The target is ureidoglycolate lyase from Rhodobacterales, or possibly one domain of it: MTMTLPEILIASDEGFAPYGALIRHAGGAGRSYADLATADMASETRPRLWTVHRAPDPGGVALTGLERHPLSAQSFLPLGAVTLLAAVCPTLPDGGPDLAAMQAFILPPGTGISYRRGTWHHGLISLDAPCDIAVFMGCKSADEDTELFVLPERIDFPAGDIPRR

The starting design is a 64-residue minibinder: MSRTFAELAERGTILRYNPGMSAEELLERFIEVARARGIDPESPEFQRVLDLRAESWRRELDGR

The two are predicted to dock like this:
Amino acid sequence: MTMTLPEILIASDEGFAPYGALIRHAGGAGRSYADLATADMASETRPRLWTVHRAPDPGGVALTGLERHPLSAQSFLPLGAVTLLAAVCPTLPDGGPDLAAMQAFILPPGTGISYRRGTWHHGLISLDAPCDIAVFMGCKSADEDTELFVLPERIDFPAGDIPRR
Amino acid sequence: MSRTFAELAERGTILRYNPGMSAEELLERFIEVARARGIDPESPEFQRVLDLRAESWRRELDGR
């Protein structure tokens, strides 16, 4: 007997809105502002920008844990045109992640995201190719920066259920 | 083993950490929090999770 994994959707502004905002250019002339990235940081935080490296796991696509950042929104900006998977959860009344209400999104190549402050999310998963990702967040550099939820077991996505490209 | 999302949420462990911690420090905190919740850190189930997390956190935090 296995759990039913969430349906994976292609990210849209409407679908992602409860959790944050997409970061992408609208096309054409002008600017597309990513205001959520800077809008809500606790006054004791200092903005930081760093990079992480993500590569497809040879063992397949899986969830291993969730995290949230109680003091700041957090933004992810791919530094390459790869397809990323984002997984997010609502928050239970006791503060933990509502795993039964998990949603998963494919981010089209080159699309970044901002998570609202306190949003439970899995680390971004690169599906097809390695990618560096810029990360932007307000940090206090203290334990309040990050809450982790450690899953008691790895939850695998079957390879055939993941839309590609 | 029977599992649902509610069972996974109940069995999961919430930790707090900061970006300056090493993987070893985070693993030690994980063990400490598990003990405080009454989880036996020597149990085979916990040791399997610990090994999985050690691999991941060493790669992510320490670059190994």
């Amino acid at each position: 007997m296995t759990m039913t994994l969430p349906e994976i959707l292609i990210a849209s502004d409407e679908g992602f809105a409860p959790y944050g905002a997409l970061i992408r250019h609208a096309g054409g002339a002008g600017r597309s502002y990513a205001d959520l990235a800077t809008a809500d940081m606790a006054s004791e935080t200092r903005p930081r920008l760093w990079t992480v490296h993500r590569a497809p796991d040879p063992g397949g696509v899986a969830l291993t844990g969730l995290e949230r950042h109680p003091l700041s929104a957090q933004s992810f900006l791919p530094l390459g045109a790869v397809t990323l998977l984002a997984a997010v959860c609502p928050t239970l009344p006791d503060g933990g992640p509502d795993l039964a209400a998990m949603q998963a999104f494919i981010l089209p190549p080159g699309t970044g995201i901002s998570y609202r402050r306190g949003t439970w999310h899995h680390g971004l998963i690169s599906l097809d190719a390695p990618c560096d990702i810029a990360v932007f967040m307000g940090c206090k550099s203290a334990d309040e920066d990050t809450e982790l939820f450690v899953l008691p077991e790895r939850i695998d996505f079957p390879a055939g259920d993941i839309p590609r490209r | 083993m029977s599992r649902t999302f509610a069972e996974l949420a109940e069995r999961g462990t919430i930790l707090r950490y900061n970006p300056g911690m090493s993987a070893e420090e985070l693993l030690e905190r994980f063990i400490e929090v598990a003990r405080a919740r009454g989880i036996d850190p020597e149990s085979p189930e916990f040791q399997r999770v610990l090994d999985l997390r050690a691999e991941s956190w060493r790669r992510e935090l320490d670059g190994r």

The binder's strand, residues 13 to 17, pairs through backbone hydrogen bonds with the target strand running from T146 to V150. Binder helix 1 lies against target M3, L99, P152 and I155, while helices 2 and 3 cover target L148 and V150. All structures and binding effects here are predicted by computation, not measured. Each variant is built on, and compared with, the incumbent, the best design so far.

Q: What does T4S+R53Q do, in the opening loop and helix 3?

A: It is predicted to bind better and becomes the incumbent. Binder R53 hydrogen-bonds to target T64; Q53 bonds to the backbone of both T64 and L151 and still touches V150. An amide suits exposed backbone because it can both donate and accept hydrogen bonds. S4 loses only a faint contact with target M3, though neither swap is tested alone.

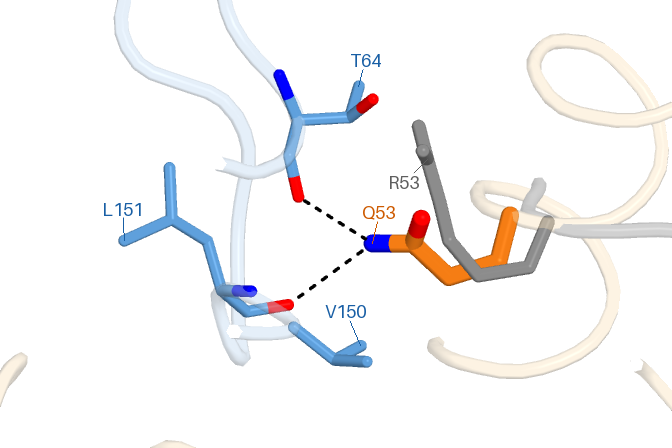
R53Q beside target T64, V150 and L151, with the old side chain gray, the new one orange and target residues blue. The close-ups each come from a single predicted structure, whose polar contacts are dashed; a bond that most other predictions lack is treated as absent in the text.

Q: How does R11K+L26K fare, in helices 1 and 2?

A: It is far less likely to bind, by the model, and has no reliable placement. In the incumbent, R11 forms a salt bridge with target E153 and L26 grazes L148. Lysine preserves the charge at 11 but adds one near a hydrophobic surface at 26, plausibly the costlier change.

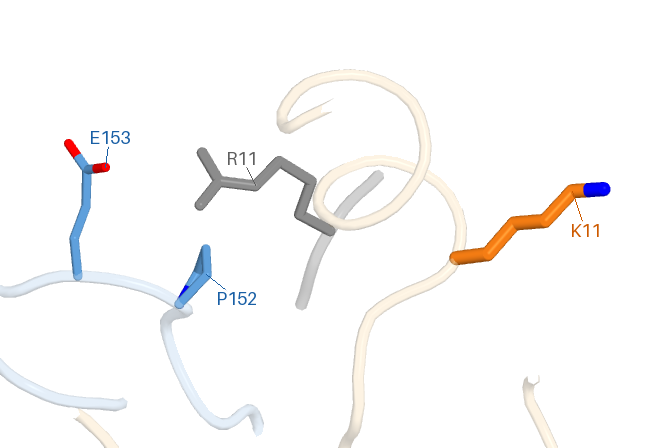
R11K overlaid on the incumbent's pose, near target P152 and E153.

Q: What about L52A+W57M, both in helix 3?

A: Predicted binding is much weaker, and the model cannot settle on a pose. Binder L52 rests against target T64, E153 and R154, and W57 covers L148 and V150. Both replacements are smaller, so lost packing is a likely cause.

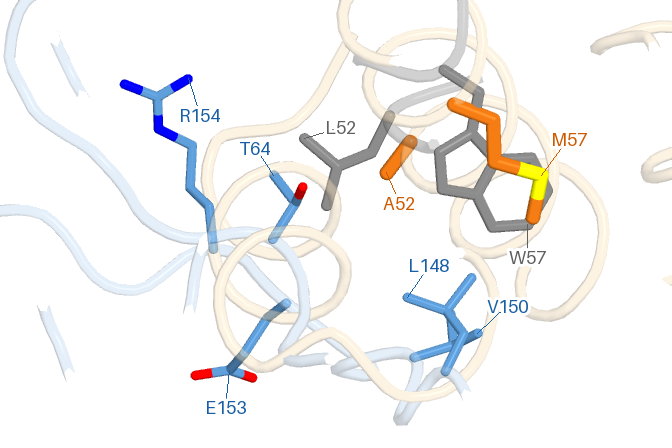
L52A+W57M overlaid on the incumbent's pose, with target T64, L148, V150, E153 and R154.

Q: And A9I+F30L, in helices 1 and 2?

A: This variant underperforms badly in silico, with no dependable pose. Binder A9 sits just within reach of target L99 and F149, and F30 touches V150. A branched isoleucine may crowd position 9, or leucine may underfill 30.

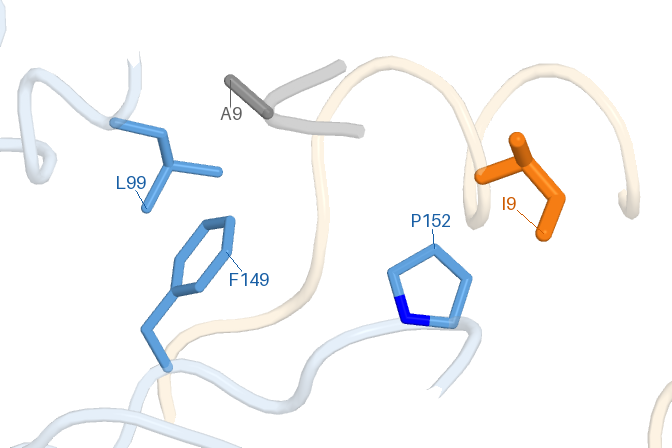
A9I overlaid on the incumbent's pose, near target L99, F149 and P152.

Q: What comes of I14R+G63R, in the strand and at the end of helix 3?

A: Predicted binding is improved, and both swaps are kept. Binder I14 touches only target F149. R14 retains that contact, lies along G95 and G96, hydrogen-bonds to the D94 backbone and forms a salt bridge with E147. These gains probably outweigh repulsion from nearby target R68, while R63 makes no lasting contact.

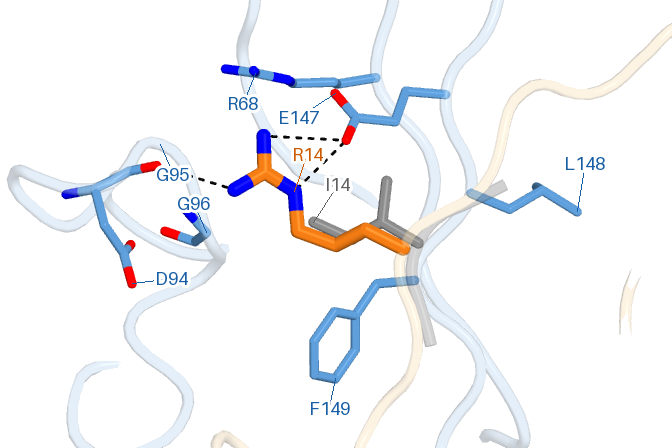
I14R among target R68, D94, G95, G96, E147 and F149.

Q: How does R14S+Q53T compare?

A: It is predicted to bind worse. Binder S14 only brushes target L148 and F149, giving up the E147 salt bridge and the D94 bond. T53 loses the bonds to target T64 and L151. Both side chains are polar, but appear too short to reach those partners.

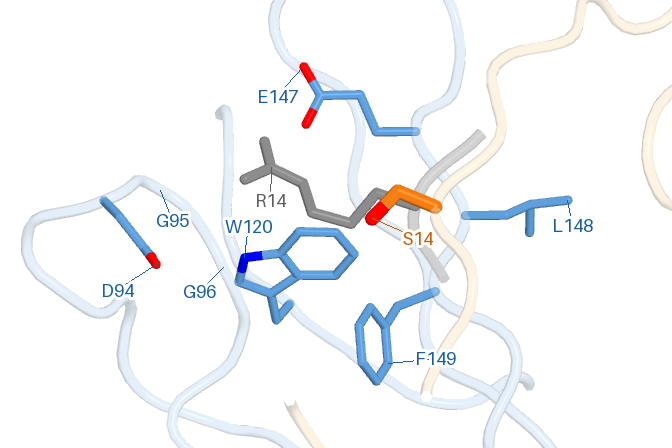
R14S near target D94, G95, G96, E147 and F149.

Q: What happens with T13F+E32A, in the strand and helix 2?

A: Predicted binding is essentially unchanged, so the incumbent stays. Binder residue 13 holds target V150 through its backbone, which phenylalanine does as well as threonine. Neither E32 nor A32 engages the target.

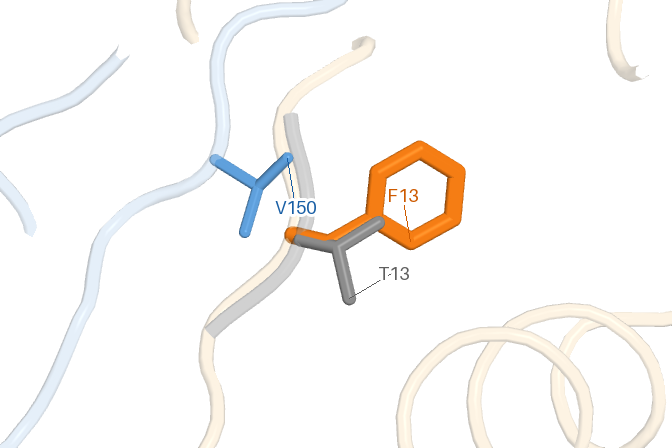
T13F beside target V150.

Q: What is the effect of A9L+N18E, in helix 1 and the loop after the strand?

A: Predicted binding is sharply reduced, and the binder shifts. A9 touches target L99, whereas L9 merely grazes P152, and binder F5 leaves M3 and L99, suggesting that extra bulk displaces helix 1. Binder N18 hydrogen-bonds to target D143; E18 loses this and may be repelled by that acid.

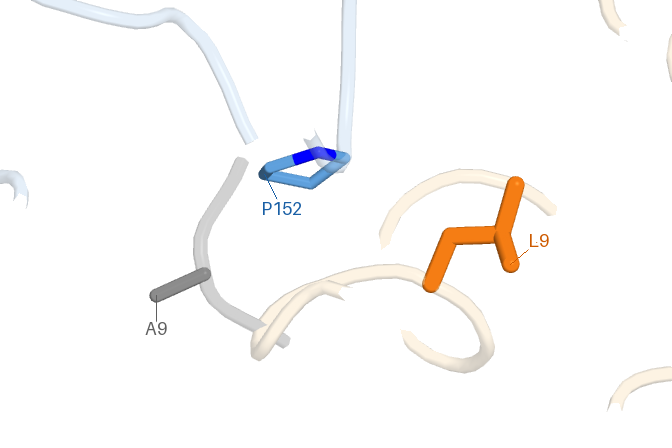
A9L near target P152, with the old binder overlaid on the new pose.

Q: What if T13F and F30L are combined?

A: The pair outperforms the incumbent in silico and replaces it. F13 keeps the backbone bond to target V150, and L30 touches V150 as F30 does, so the contacts do not explain the gain. With leucine acceptable here, A9I becomes the likelier cause of the loss in A9I+F30L.

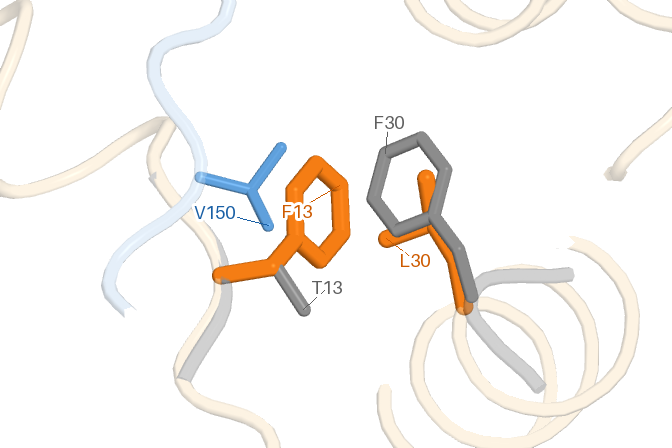
T13F+F30L around target V150.

Q: How does F13N+R59D do, in the strand and helix 3?

A: It is predicted to bind far worse and yields no trustworthy pose. Binder F13 pairs with target V150, and asparagine's low strand propensity may unsettle that pairing. Binder R59 lightly touches target D57, which an aspartate could repel.

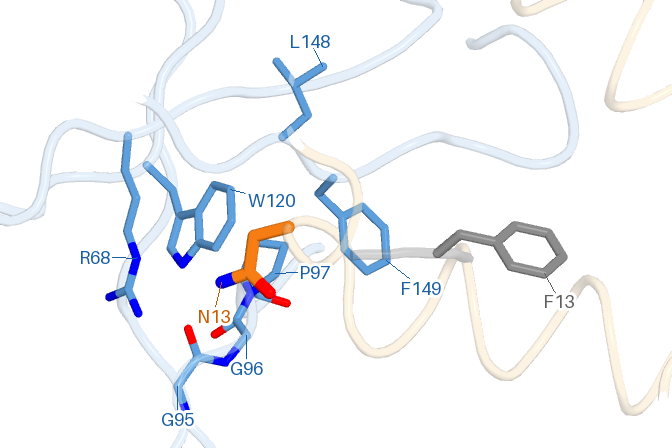
F13N overlaid on the incumbent's pose, near target G95, G96, L148 and F149.

Q: Where does L15F+Q53N lead, in the strand and helix 3?

A: Predicted binding is much weaker. Binder F15 keeps leucine's contacts with target L148 and V150, but the pose moves and binder F5 leaves M3, T4 and L99. N53, a carbon shorter than glutamine, loses the bonds to target T64 and L151. Excess bulk at 15 and short reach at 53 could both contribute.

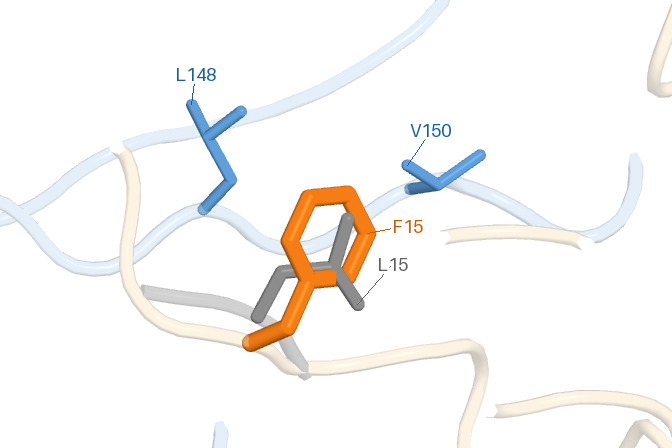
L15F against target L148 and V150.

Q: What does the model make of A9P+L30K?

A: It rates binding far less likely, with a shifted pose. Binder P9 loses alanine's contact with target L99, and proline can distort a helix. K30 hardly reaches target V150, replacing leucine's hydrophobic cover with a charge.

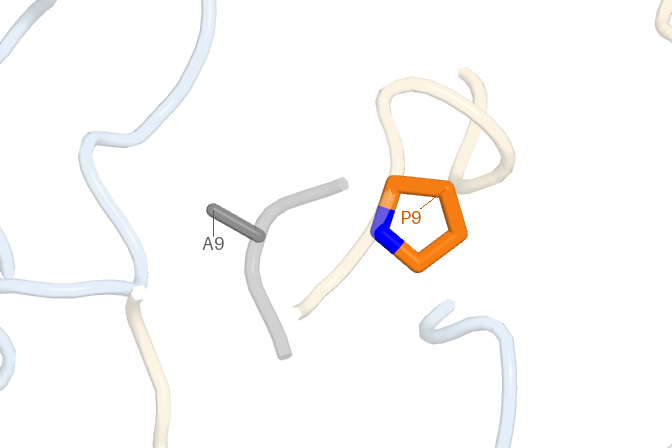
A9P with the old binder overlaid on the new pose, and no target residue close enough to draw.

Q: And L8R+Y17L, in helix 1 and the strand?

A: The variant underperforms in silico, and the pose moves. Binder L8 nestles among target M3, P152, E153 and I155, while R8 holds none of them. L17 preserves tyrosine's backbone bond to target T146 and its contact with L148, so the charge in the largely nonpolar pocket is the likelier problem.

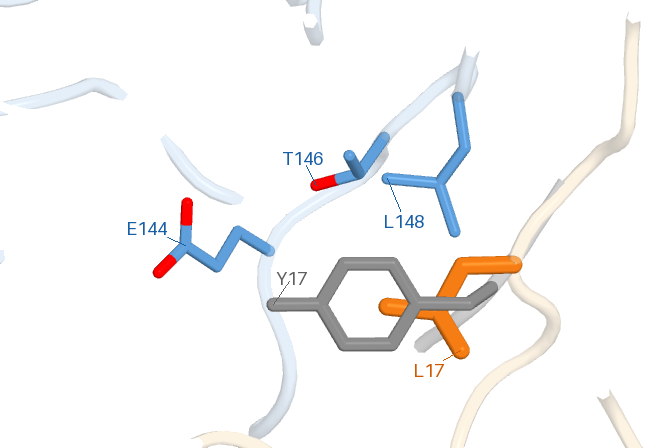
Y17L beside target E144, T146 and L148.

Q: What follows from F13Y+Q53M?

A: Predicted binding is greatly reduced. Binder Y13 maintains the backbone pairing with target V150. M53 still touches V150 but cannot replace glutamine's hydrogen bonds to T64 and L151, which suggests that length alone is not enough at 53.

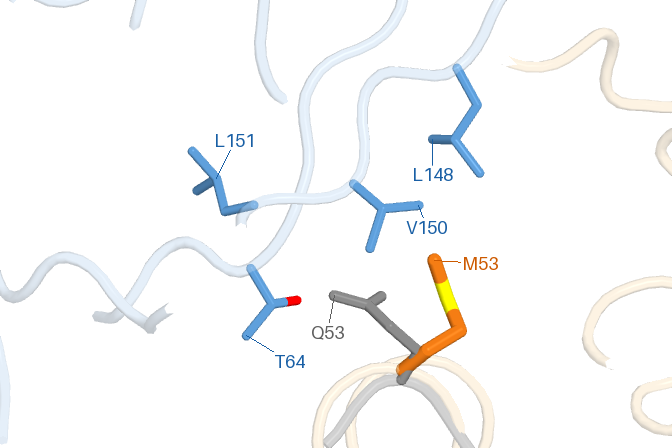
Q53M near target T64, V150 and L151.

Q: How does L26E+V49D turn out, in helices 2 and 3?

A: It is far less likely to bind, by the model, which finds no convincing pose. Binder L26 covers target L148 and V49 meets P152. Burying carboxylates against such nonpolar partners is costly, and may also disturb the binder's fold.

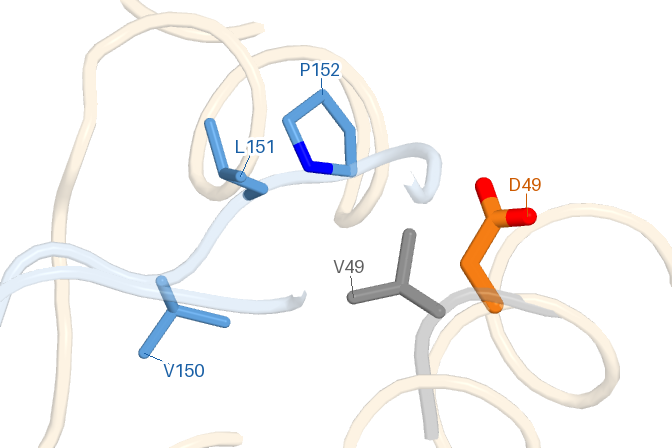
V49D overlaid on the incumbent's pose, near target V150, L151 and P152.

Q: What about Q53H+R64Y, in helix 3 and the final residue?

A: Predicted binding is about the same, and the incumbent remains. Binder H53 keeps the bond to the target L151 backbone and touches T64 and V150, apparently a workable substitute for glutamine. Y64 removes a positive charge near target R54, which may offset the lost T64 bond.

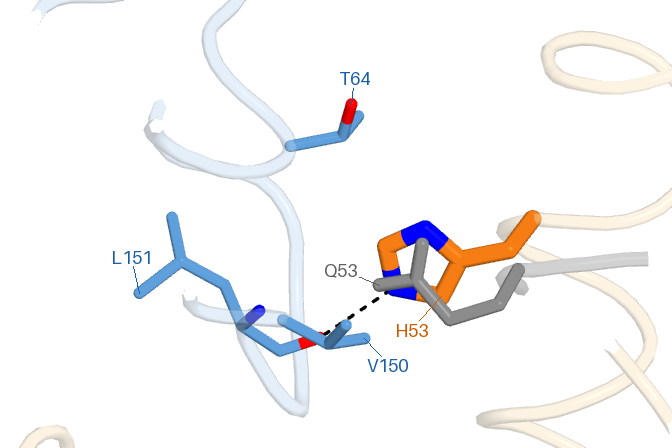
Q53H beside target T64, V150 and L151.

Q: How does L8A+L52Y perform?

A: It is predicted to bind much worse. Binder Y52 keeps leucine's contacts and adds hydrogen bonds to the backbone of target L151 and E153. A8, however, retains only target P152, losing M3, E153 and I155. The emptied pocket probably costs more than the new bonds return.

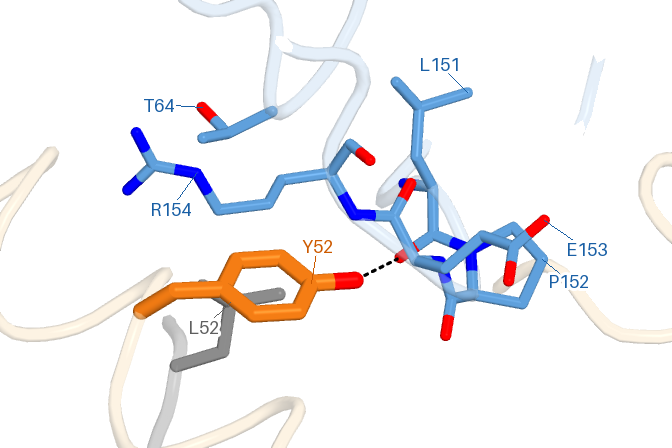
L52Y among target T64, L151, P152, E153 and R154.

Q: What does F5L+R11K do, both in helix 1?

A: Predicted binding holds roughly level, and the swaps are not kept. Binder L5 keeps target L99 and I155 but gives up M3, T4 and A100. K11 stays against target P152 without the E153 salt bridge. That bridge thus seems dispensable, pointing to L26K as the trouble in R11K+L26K.

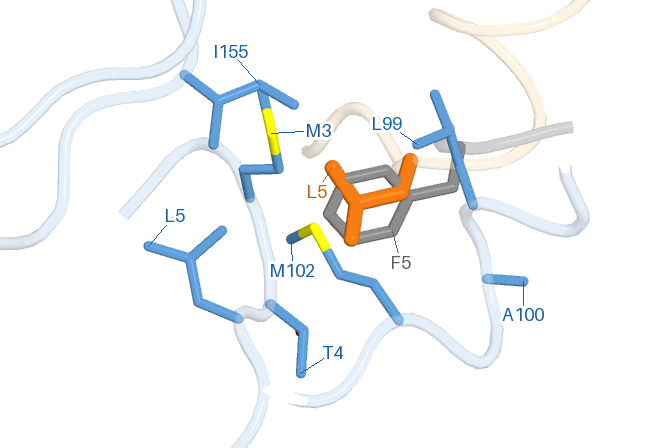
F5L near target M3, T4, L99, A100 and I155.

Q: And L8F+R16S, in helix 1 and the strand?

A: Predicted binding is weaker. Binder F8 keeps leucine's partners and adds target L99. S16 touches target D143 but loses arginine's bond to the E144 backbone and its contact with E147. Removing a positive charge from this acidic stretch may be responsible, though the larger ring could also fit less well.

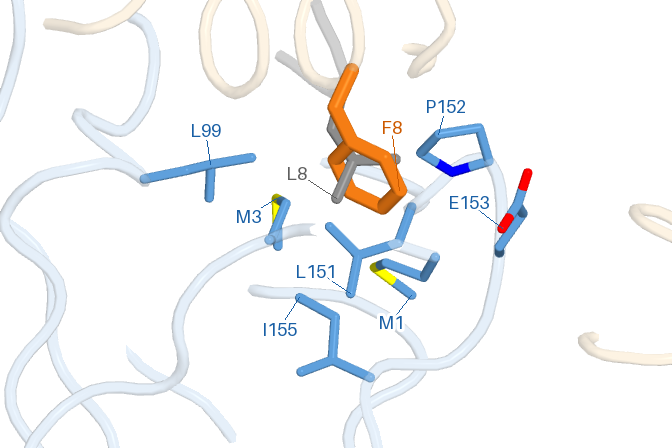
L8F among target M3, L99, P152, E153 and I155.

The best design overall carries T4S+T13F+I14R+F30L+R53Q+G63R and is predicted to bind far better than the start, with a confidently modelled interface: MSRSFAELAERGFRLRYNPGMSAEELLERLIEVARARGIDPESPEFQRVLDLQAESWRRELDRR

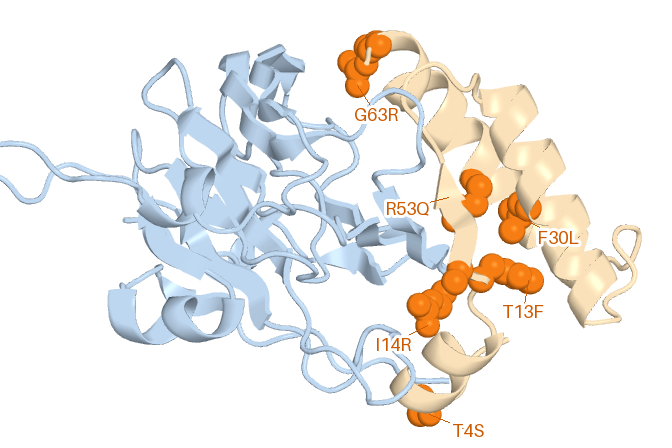
The final complex, with the target pale blue, the binder pale orange and the side chains that differ from the start as orange spheres.

Q: What does this target want from a binder?

A: The predictions favor backbone pairing from binder positions 13, 15 and 17 to target V150, L148 and T146, surrounded by hydrophobic side chains: L15, L26, L30 and W57 over target L148 and V150, with V49 and L52 around P152 to R154. Helix 1 does best with phenylalanine or leucine at 5, leucine at 8 and a small alanine at 9. Arginines at 14 and 16 suit the acidic surface around target E147, and glutamine or histidine at 53 reaches the L151 backbone.

The predictions disfavor charges at 8, 26, 30 or 49, bulk or proline at 9, and short or nonpolar side chains at 53. Because the swaps all come in pairs, these preferences for single positions remain inferences.